# Shaping an antibody interface against NEDD8

The target is the human ubiquitin-like protein NEDD8: MLIKVKTLTGKEIEIDIEPTDKVERIKERVEEKEGIPPQQQRLIYSGKQMNDEKTAADYKILGGSVLHLVLALRGG

Starting antibody Fv (chains numbered sequentially, with H: for heavy, L: for light and no prefix for target residues): VH: EVQLVQSGAEVKKPGSSVKVSCKASGYTFDNYEIHWVRQAPGQGLEWIGEILPKFDLTKYNQKFKDRATLTVDKSTSTAYMELSSLRSEDTAVYYCARPLSILNPGVLGVWGQGTLVTVSS VL: DIQMTQSPSSVSASVGDRVTITCKASQSISTELAWYQQKPGKSPKLLIYKAGNLQSGVPSRFSDSGSGTDFTLTISSLQPEDFATYFCQQFYSSPLTFGGGTKVEIK

A model of the two together, with the target as the first chain:
Amino acid sequence: MLIKVKTLTGKEIEIDIEPTDKVERIKERVEEKEGIPPQQQRLIYSGKQMNDEKTAADYKILGGSVLHLVLALRGG
Amino acid sequence: EVQLVQSGAEVKKPGSSVKVSCKASGYTFDNYEIHWVRQAPGQGLEWIGEILPKFDLTKYNQKFKDRATLTVDKSTSTAYMELSSLRSEDTAVYYCARPLSILNPGVLGVWGQGTLVTVSS
Amino acid sequence: DIQMTQSPSSVSASVGDRVTITCKASQSISTELAWYQQKPGKSPKLLIYKAGNLQSGVPSRFSDSGSGTDFTLTISSLQPEDFATYFCQQFYSSPLTFGGGTKVEIK
């Protein structure tokens, strides 16, 4: 299914994912398009930061959903 | 022009709390993190944490996680740092700072003027 | 946490001198280091970040170098307004951490 990832600069990218994909895999697809390492990505959906261990289905992400990407420091 | 203007100096007793404000102007407040950094007299700099206003996202230095609270009021473009259970070693100048750009969130390009917090009995 | 070790803690120098300040990270931080200048009673001011990205309005006599763990800030010809304390800061990982500072004083 196609979803959109939107940055704070207003840039939008489209990525193709499956409902069973973990958030960590979604971040890898973002890296393929944008060159941003997954460790520097925060993905937000419905106002909440997404957990790497959860799946797209766990967040009820559907085709046409919009995720927000925020650049972050590694670690934490 | 981008500015961060902080609230005035405070004198506090041990065990109390302090809330420092940081009013931002000259840019889209929601899109940039606000970082909080402190400096004890004659000492180096210590990062307390950060908040991104748009999504109310916080990250704290583990040292402060149980005592620091970062909040924002988007309607007034103001960030707040609250530190509880104050001790004498919390005496410092507290700074708010904004990243130089959204693309370099840890590079602190704009700083407030600082707020001296003095904790004494 | 990434520890930043800065040296020297102070340097006494004359106008026109070349001053070099070093900063060592406890682990590799790639090129993700920033340098700040702080004058007494003032907030820090960003000078340079990520090797060679000079902040607008910062004189070209300021330069930096390094990657991995070893970094330097160089002032090629010290000016009267450069007497201040200088801090390095890594922005590779959370928490952000700073060097202990280098005070540059008039000789």

All structures and outcomes here are computed rather than measured, with each effect judged by comparing predicted interfaces.

## 1. H:T58Q and H:K59E

Both substitutions lie in CDR-H2. H:T58 grazes R42, while H:K59 hydrogen-bonds to the G75 backbone and holds its positive charge near that of R42. Predicted affinity is about the same, so the starting sequence remains the working design.

H:E59 forms a salt bridge with R42 and rests against G76, but the G75 bond disappears, H:L57 leaves I44, and H:Q58 makes no lasting contact. These losses may offset the better charge pairing.

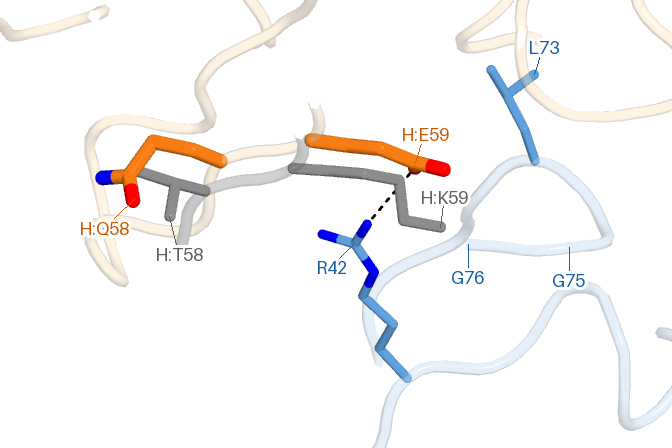
H:K59E and H:T58Q near R42, L73, G75 and G76, with old side chains gray, new ones orange and target residues blue. Each close-up shows one of several predicted models, with close polar atoms joined by dashes; the text follows the consensus of the predictions, so the two can differ.

## 2. H:I102S and L:F91H

H:I102 in CDR-H3 packs against L8 and T9, and L:F91 in CDR-L3 lightly touches L73. With both made more polar, predicted affinity is lower.

H:S102 only brushes T9 and L71, and L:H91 stays marginal at L73. H:P105 gains A72 and L73, but H:K59 loses its G75 bond. Reduced nonpolar contact and that missing bond may both contribute.

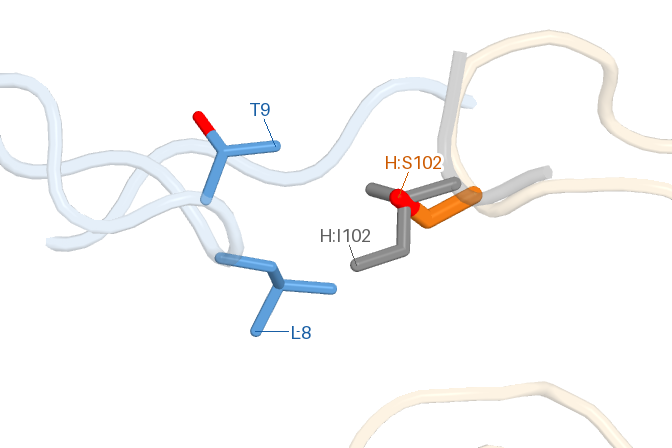
H:I102S beside target L8 and T9.

## 3. H:K54M and H:T58W

In CDR-H2, H:K54 lies against L8 and H:T58 scarcely reaches R42. Hydrophobic replacements leave predicted affinity essentially unchanged and are not kept.

H:M54 still meets L8, probably because methionine and the lysine stem offer similar nonpolar surfaces. H:W58 gains no firmer contact despite its size, and H:K59 moves away from R42 without evident benefit.

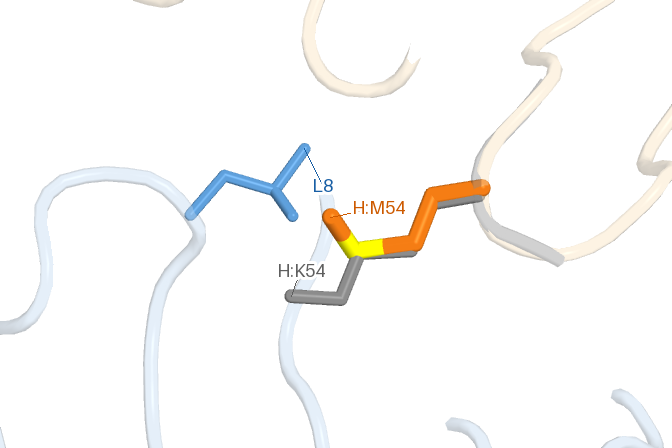
H:K54M next to target L8.

## 4. H:L57D, H:K59W, L:S93E and L:L96W

In CDR-H2, H:L57 contacts R42 and I44, and H:K59 bonds to G75. In CDR-L3, L:S93 and L:L96 meet R74 and L73, respectively, on the target's C-terminal tail. Predicted affinity is far lower for this variant.

No reliable binding pose emerges, so new contacts cannot be assigned. A charge beside hydrophobic I44 or crowding by two tryptophans could be responsible.

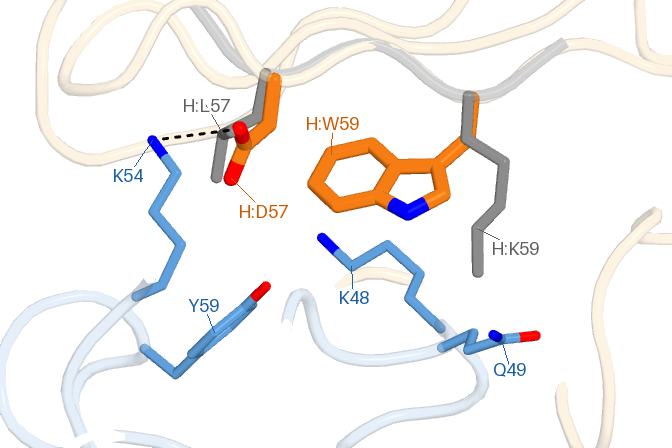
H:K59W and H:L57D with target K48, Q49, K54 and Y59, the old binder overlaid on the new pose.

## 5. H:L57Y and L:Y92E

Tyrosine replaces the leucine that contacts R42 and I44. Glutamate replaces L:Y92 of CDR-L3, which lies against R74 and forms a backbone hydrogen bond with it. The pair gives much lower predicted affinity.

The antibody can no longer be placed with confidence. A larger ring may fit poorly near I44, or glutamate may be a poor substitute for tyrosine's packing, but the two effects cannot be separated.

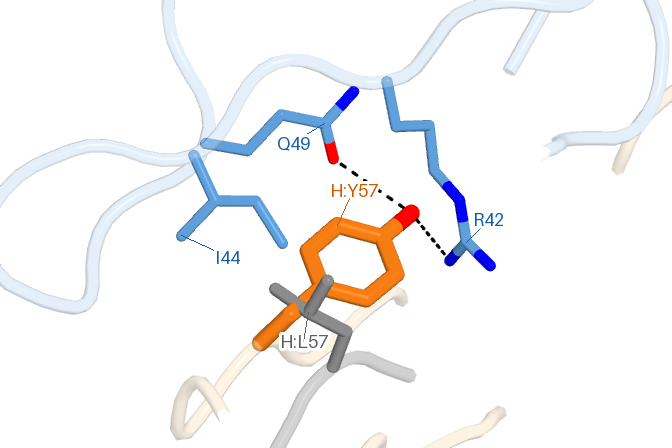
H:L57Y with target R42, I44 and Q49.

## 6. H:L52D, H:K54V, H:L57Y and L:Y92E

The previous pair is combined with two more CDR-H2 substitutions, at H:L52, which touches L8 and V70, and H:K54, which touches L8. Predicted affinity is again far below that of the working design.

The pose is uncertain here too. Aspartate would plausibly be costly to bury between two hydrophobic residues, although the shared pair already produces a large drop without it.

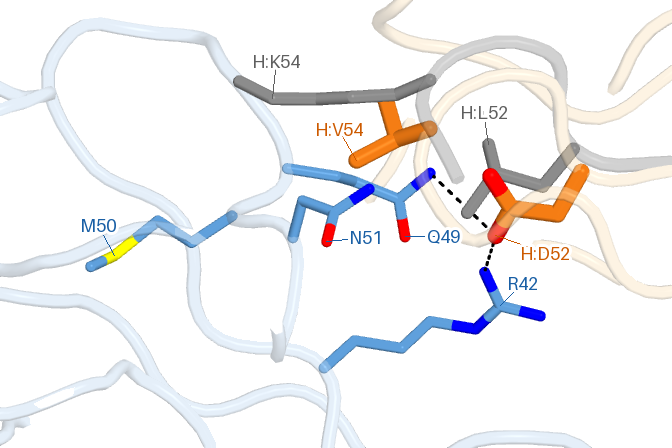
H:K54V and H:L52D with target R42, Q49, M50 and N51, the old binder overlaid on the new pose.

## 7. L:E32Y and L:L96P

L:E32 in CDR-L1 makes only glancing contact with R74, while L:L96 in CDR-L3 sits against L73. Predicted affinity is higher, and this variant becomes the working design.

L:Y32 hydrogen-bonds to Q40 in a target helix, and L:P96 preserves the L73 contact. H:P105 gains A72 and H:K59 moves clear of R42, though L:Y92 loses one backbone hydrogen bond to R74 and L:S94 leaves L73. Tyrosine's reach may supply an extra anchor, and proline may restrain the loop, but the credit belongs to the pair.

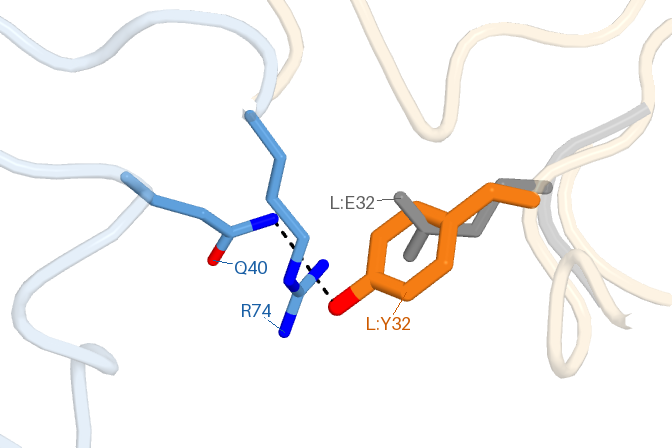
L:E32Y with target Q40 and R74.

## 8. H:I102S and L:F91N

In the new working design, H:I102 still covers L8 and T9, and L:F91 now packs against L73. Making both small and polar has little effect on predicted affinity, and neither substitution is carried forward.

H:S102 keeps L8, while L:N91 barely reaches L73. H:K54 and L:S93 lose their packing, but new contacts may compensate: H:L57 with R42, H:P105 with L73, and a hydrogen bond from L:Y92 to R74.

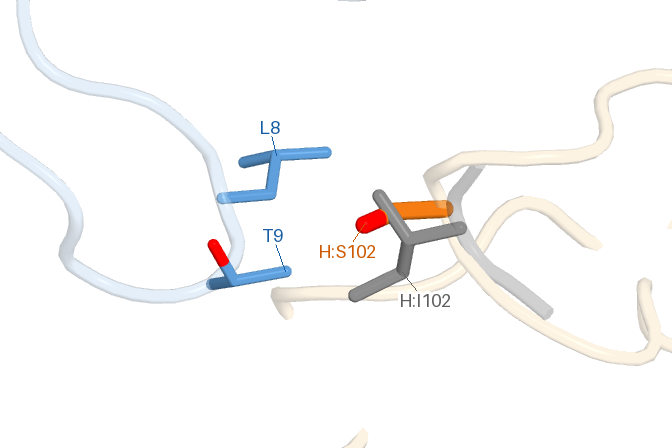
H:I102S alongside target L8 and T9.

## 9. H:I34V and H:K54H

H:I34 in CDR-H1 has no persistent target contact, and H:K54 leans on L8. Predicted affinity holds level, so the working design stands.

H:V34 also stays off the target, and H:H54 keeps L8, suggesting that this contact needs no lysine. H:N31 gains L8, while H:K59 leaves G76 and approaches the like charge of R42.

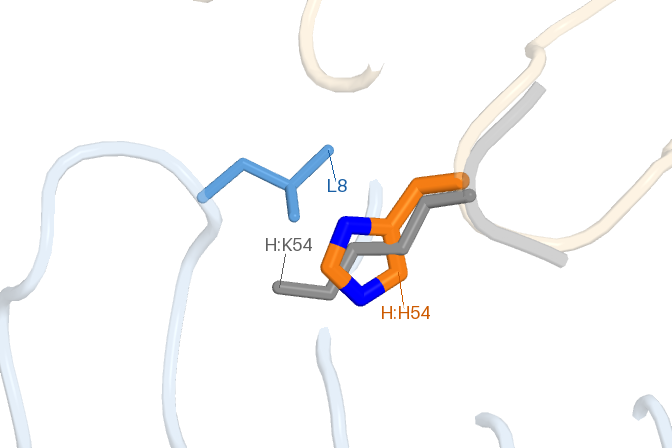
H:K54H beside target L8.

## 10. H:I102P and L:S93D

Proline replaces the isoleucine on L8 and T9, and aspartate replaces the serine against R74. There is no appreciable change in predicted affinity, and the variant is set aside.

H:P102 retains both contacts, so its nonpolar ring seems an adequate substitute. L:D93 only skims L73 and R74, forming no salt bridge. Elsewhere, H:L103 gains T9 and H:L57 gains R42, perhaps balancing this and the loss of H:K54's contact with L8.

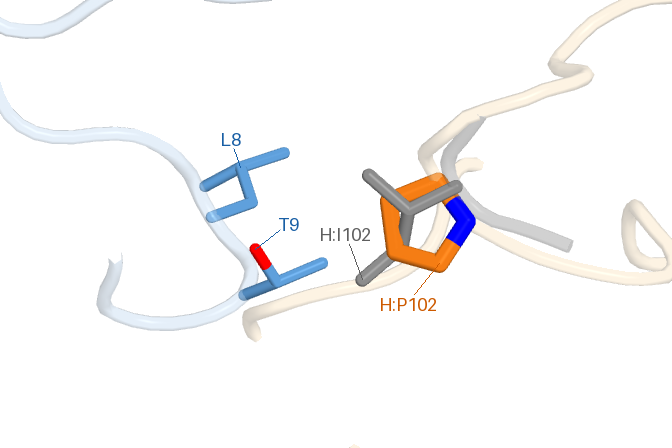
H:I102P with target L8 and T9.

## 11. H:N31R, H:K54V, H:D56G and L:S94T

H:N31 in CDR-H1 grazes L8, H:K54 packs against it, and H:D56 in CDR-H2 has no steady partner. L:S94 in CDR-L3 pairs its backbone with that of R74. Predicted affinity stays about where it was, and none of the four is adopted.

L:T94 keeps the backbone bond, which needs no particular side chain, and adds G76. H:R31 and H:V54 scarcely touch L8, H:G56 remains uninvolved, and H:K59 shifts from G76 toward R42. Small gains and losses probably cancel.

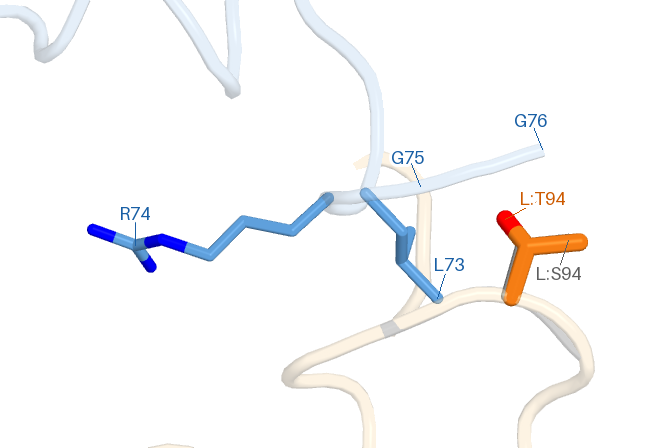
L:S94T with target L73, R74, G75 and G76.

## 12. L:F91H and L:S93D

These CDR-L3 positions hold adjacent tail residues, L:F91 against L73 and L:S93 against R74. Together the substitutions lower predicted affinity.

Both new residues make only faint contact with the tail, and H:L57 loses I44. Loosening neighboring contacts with no gain elsewhere is a likely cause.

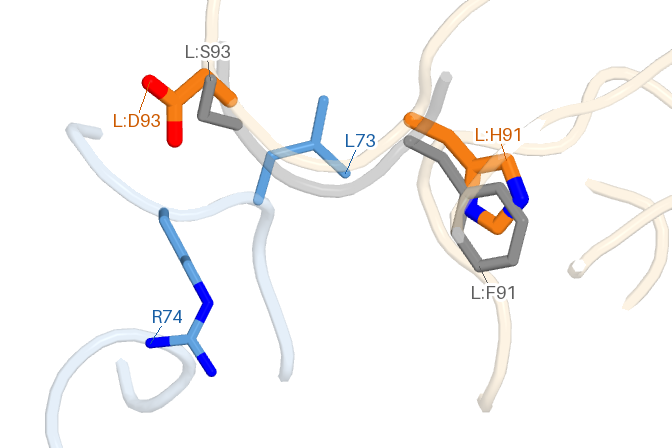
L:S93D and L:F91H near target L73 and R74.

## 13. H:L103M and L:Y92D

H:L103 in CDR-H3 just reaches L71. L:Y92 lies along R74 and shares a backbone hydrogen bond with it. Predicted affinity is comparable, so the working design is retained.

H:M103 now packs against L71, and L:D92 keeps the backbone bond while trading packing for a salt bridge with R74. The gains may be offset as H:P105 leaves A72 and L:S93 leaves R74.

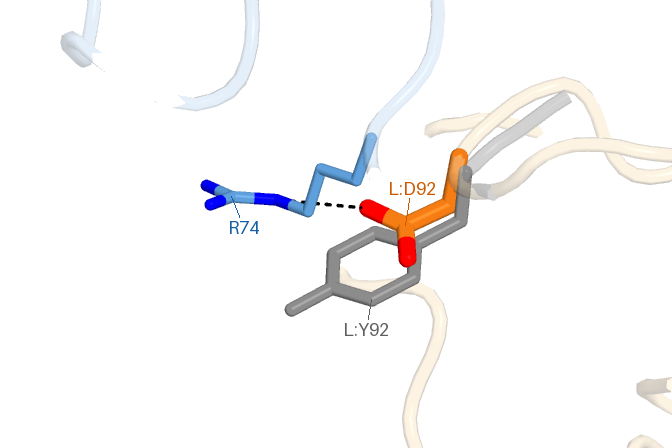
L:Y92D beside target R74.

## 14. H:E33F, H:K54H, L:Q55A and L:F91H

H:E33 in CDR-H1 brushes L71, H:K54 contacts L8, and L:F91 contacts L73. L:Q55 in CDR-L2 has no stable target contact. Predicted affinity is slightly higher, and all four substitutions enter the working design.

H:F33 settles against V70 on a target strand, and H:H54 keeps L8. L:H91 largely releases L73, but H:P105 picks it up, and L:A55 stays off the target. Replacing a charge with an aromatic ring beside hydrophobic V70 is a plausible source of the gain, though no variant isolates it.

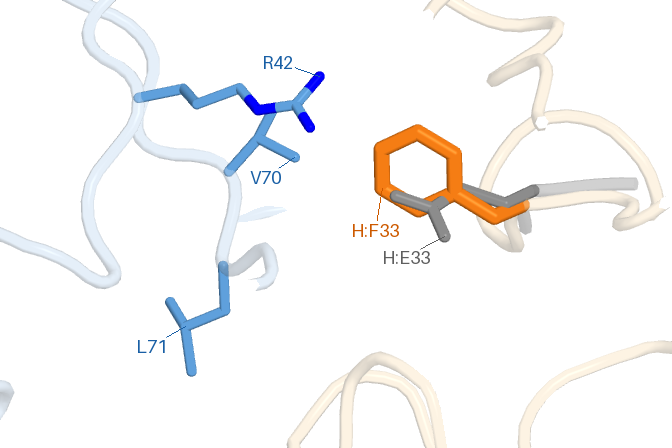
H:E33F with target R42, V70 and L71.

## 15. H:D56G and H:P99I

Neither H:D56 in CDR-H2 nor H:P99 in CDR-H3 touches the target consistently. The variant has slightly higher predicted affinity and becomes the working design.

The new residues make no steady contact either, although L:S94 regains L73. Direct contacts at the substituted positions do not explain the gain; altered loop flexibility is one possibility.

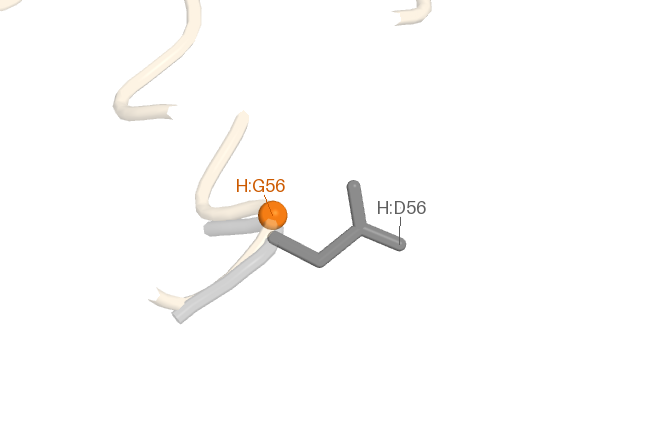
H:D56G, with no target residue close enough to be drawn.

## 16. H:N31Y and L:S93D

H:N31 now rests against L8, and L:S93 against R74. Predicted affinity comes out lower, and the pair is dropped.

H:Y31 keeps L8, but L:D93 again hardly touches the tail. L:Y92 gains a hydrogen bond to R74, while H:K59 loses its bond to G75. A looser fit along the tail may account for the decline, though a cost from the tyrosine cannot be excluded.

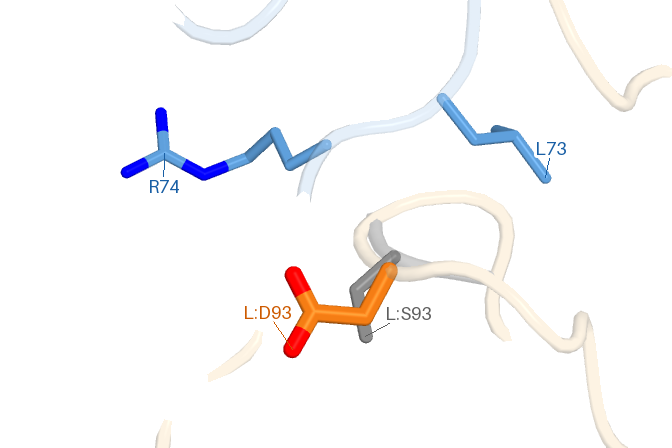
L:S93D next to target L73 and R74.

## 17. H:P105W, H:G106M, L:Y92D and L:S93M

In CDR-H3, H:P105 spans L71, A72 and L73, and H:G106 grazes L73. L:Y92 and L:S93 both engage R74. Predicted affinity is far lower, leaving the working design in place.

The pose shifts. H:W105 meets R42, A72 and G76 and bonds to the tail backbone, H:M106 engages G76, L:D92 forms a salt bridge with R74, and L:M93 lies against that arginine. Meanwhile H:L52 and H:I102 both lose L8, and H:K59 loses G75. The added bulk probably displaces the target, and the new tail contacts do not appear to repay that cost.

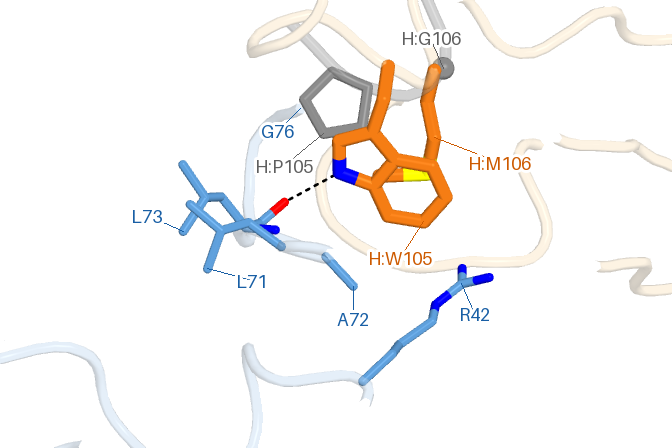
H:P105W and H:G106M with target R42, L71, A72, L73 and G76, the old binder overlaid on the new pose.

## The final design

The best design is variant 15, with a confidently modelled interface and far higher predicted affinity than the start. It carries H:E33F, H:K54H, H:D56G, H:P99I, L:E32Y, L:Q55A and L:L96P.

Final sequence: VH: EVQLVQSGAEVKKPGSSVKVSCKASGYTFDNYFIHWVRQAPGQGLEWIGEILPHFGLTKYNQKFKDRATLTVDKSTSTAYMELSSLRSEDTAVYYCARILSILNPGVLGVWGQGTLVTVSS VL: DIQMTQSPSSVSASVGDRVTITCKASQSISTYLAWYQQKPGKSPKLLIYKAGNLASGVPSRFSDSGSGTDFTLTISSLQPEDFATYFCQQHYSSPPTFGGGTKVEIK

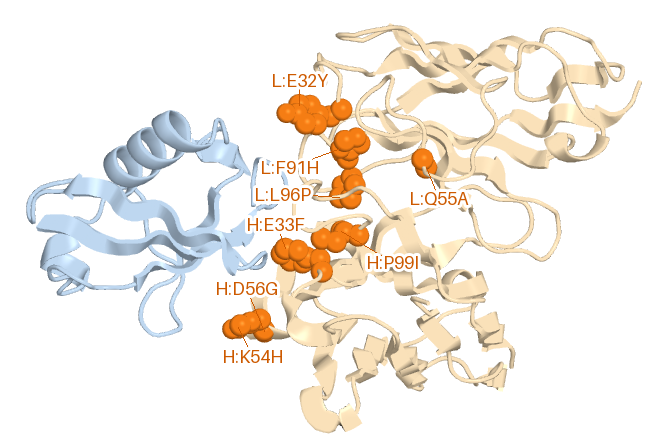
The final complex, with NEDD8 pale blue, the binder pale orange and side chains that differ from the start as orange spheres.

## What NEDD8 wants from a binder

The predictions favor nonpolar and aromatic cover over L8, I44, H68 and V70, supplied by H:F33, H:L52, H:F55, H:L57 and H:I102. H:54 is more permissive, accepting lysine, methionine, histidine or valine in the combinations tried.

Along the tail, they favor compact residues and backbone hydrogen bonds. H:P105 and L:P96 meet L73, L:S93 lies against R74, L:Y92 and L:S94 pair with the R74 backbone, and H:K59 bonds to G75. Tyrosine at L:32 together with proline at L:96 gives the clearest predicted gain, although the Q40 bond is not among the final contacts.

Acidic residues near the target's arginines bring no evident advantage: no variant with a new salt bridge to R42 or R74 has higher predicted affinity, and L:S93D repeatedly loosens contact with R74. With the caution that these substitutions were all tried in combination, the predictions argue against aspartate at H:52, aspartate or tyrosine at H:57, glutamate at L:92, and bulky side chains at H:59, H:105, H:106 or L:96.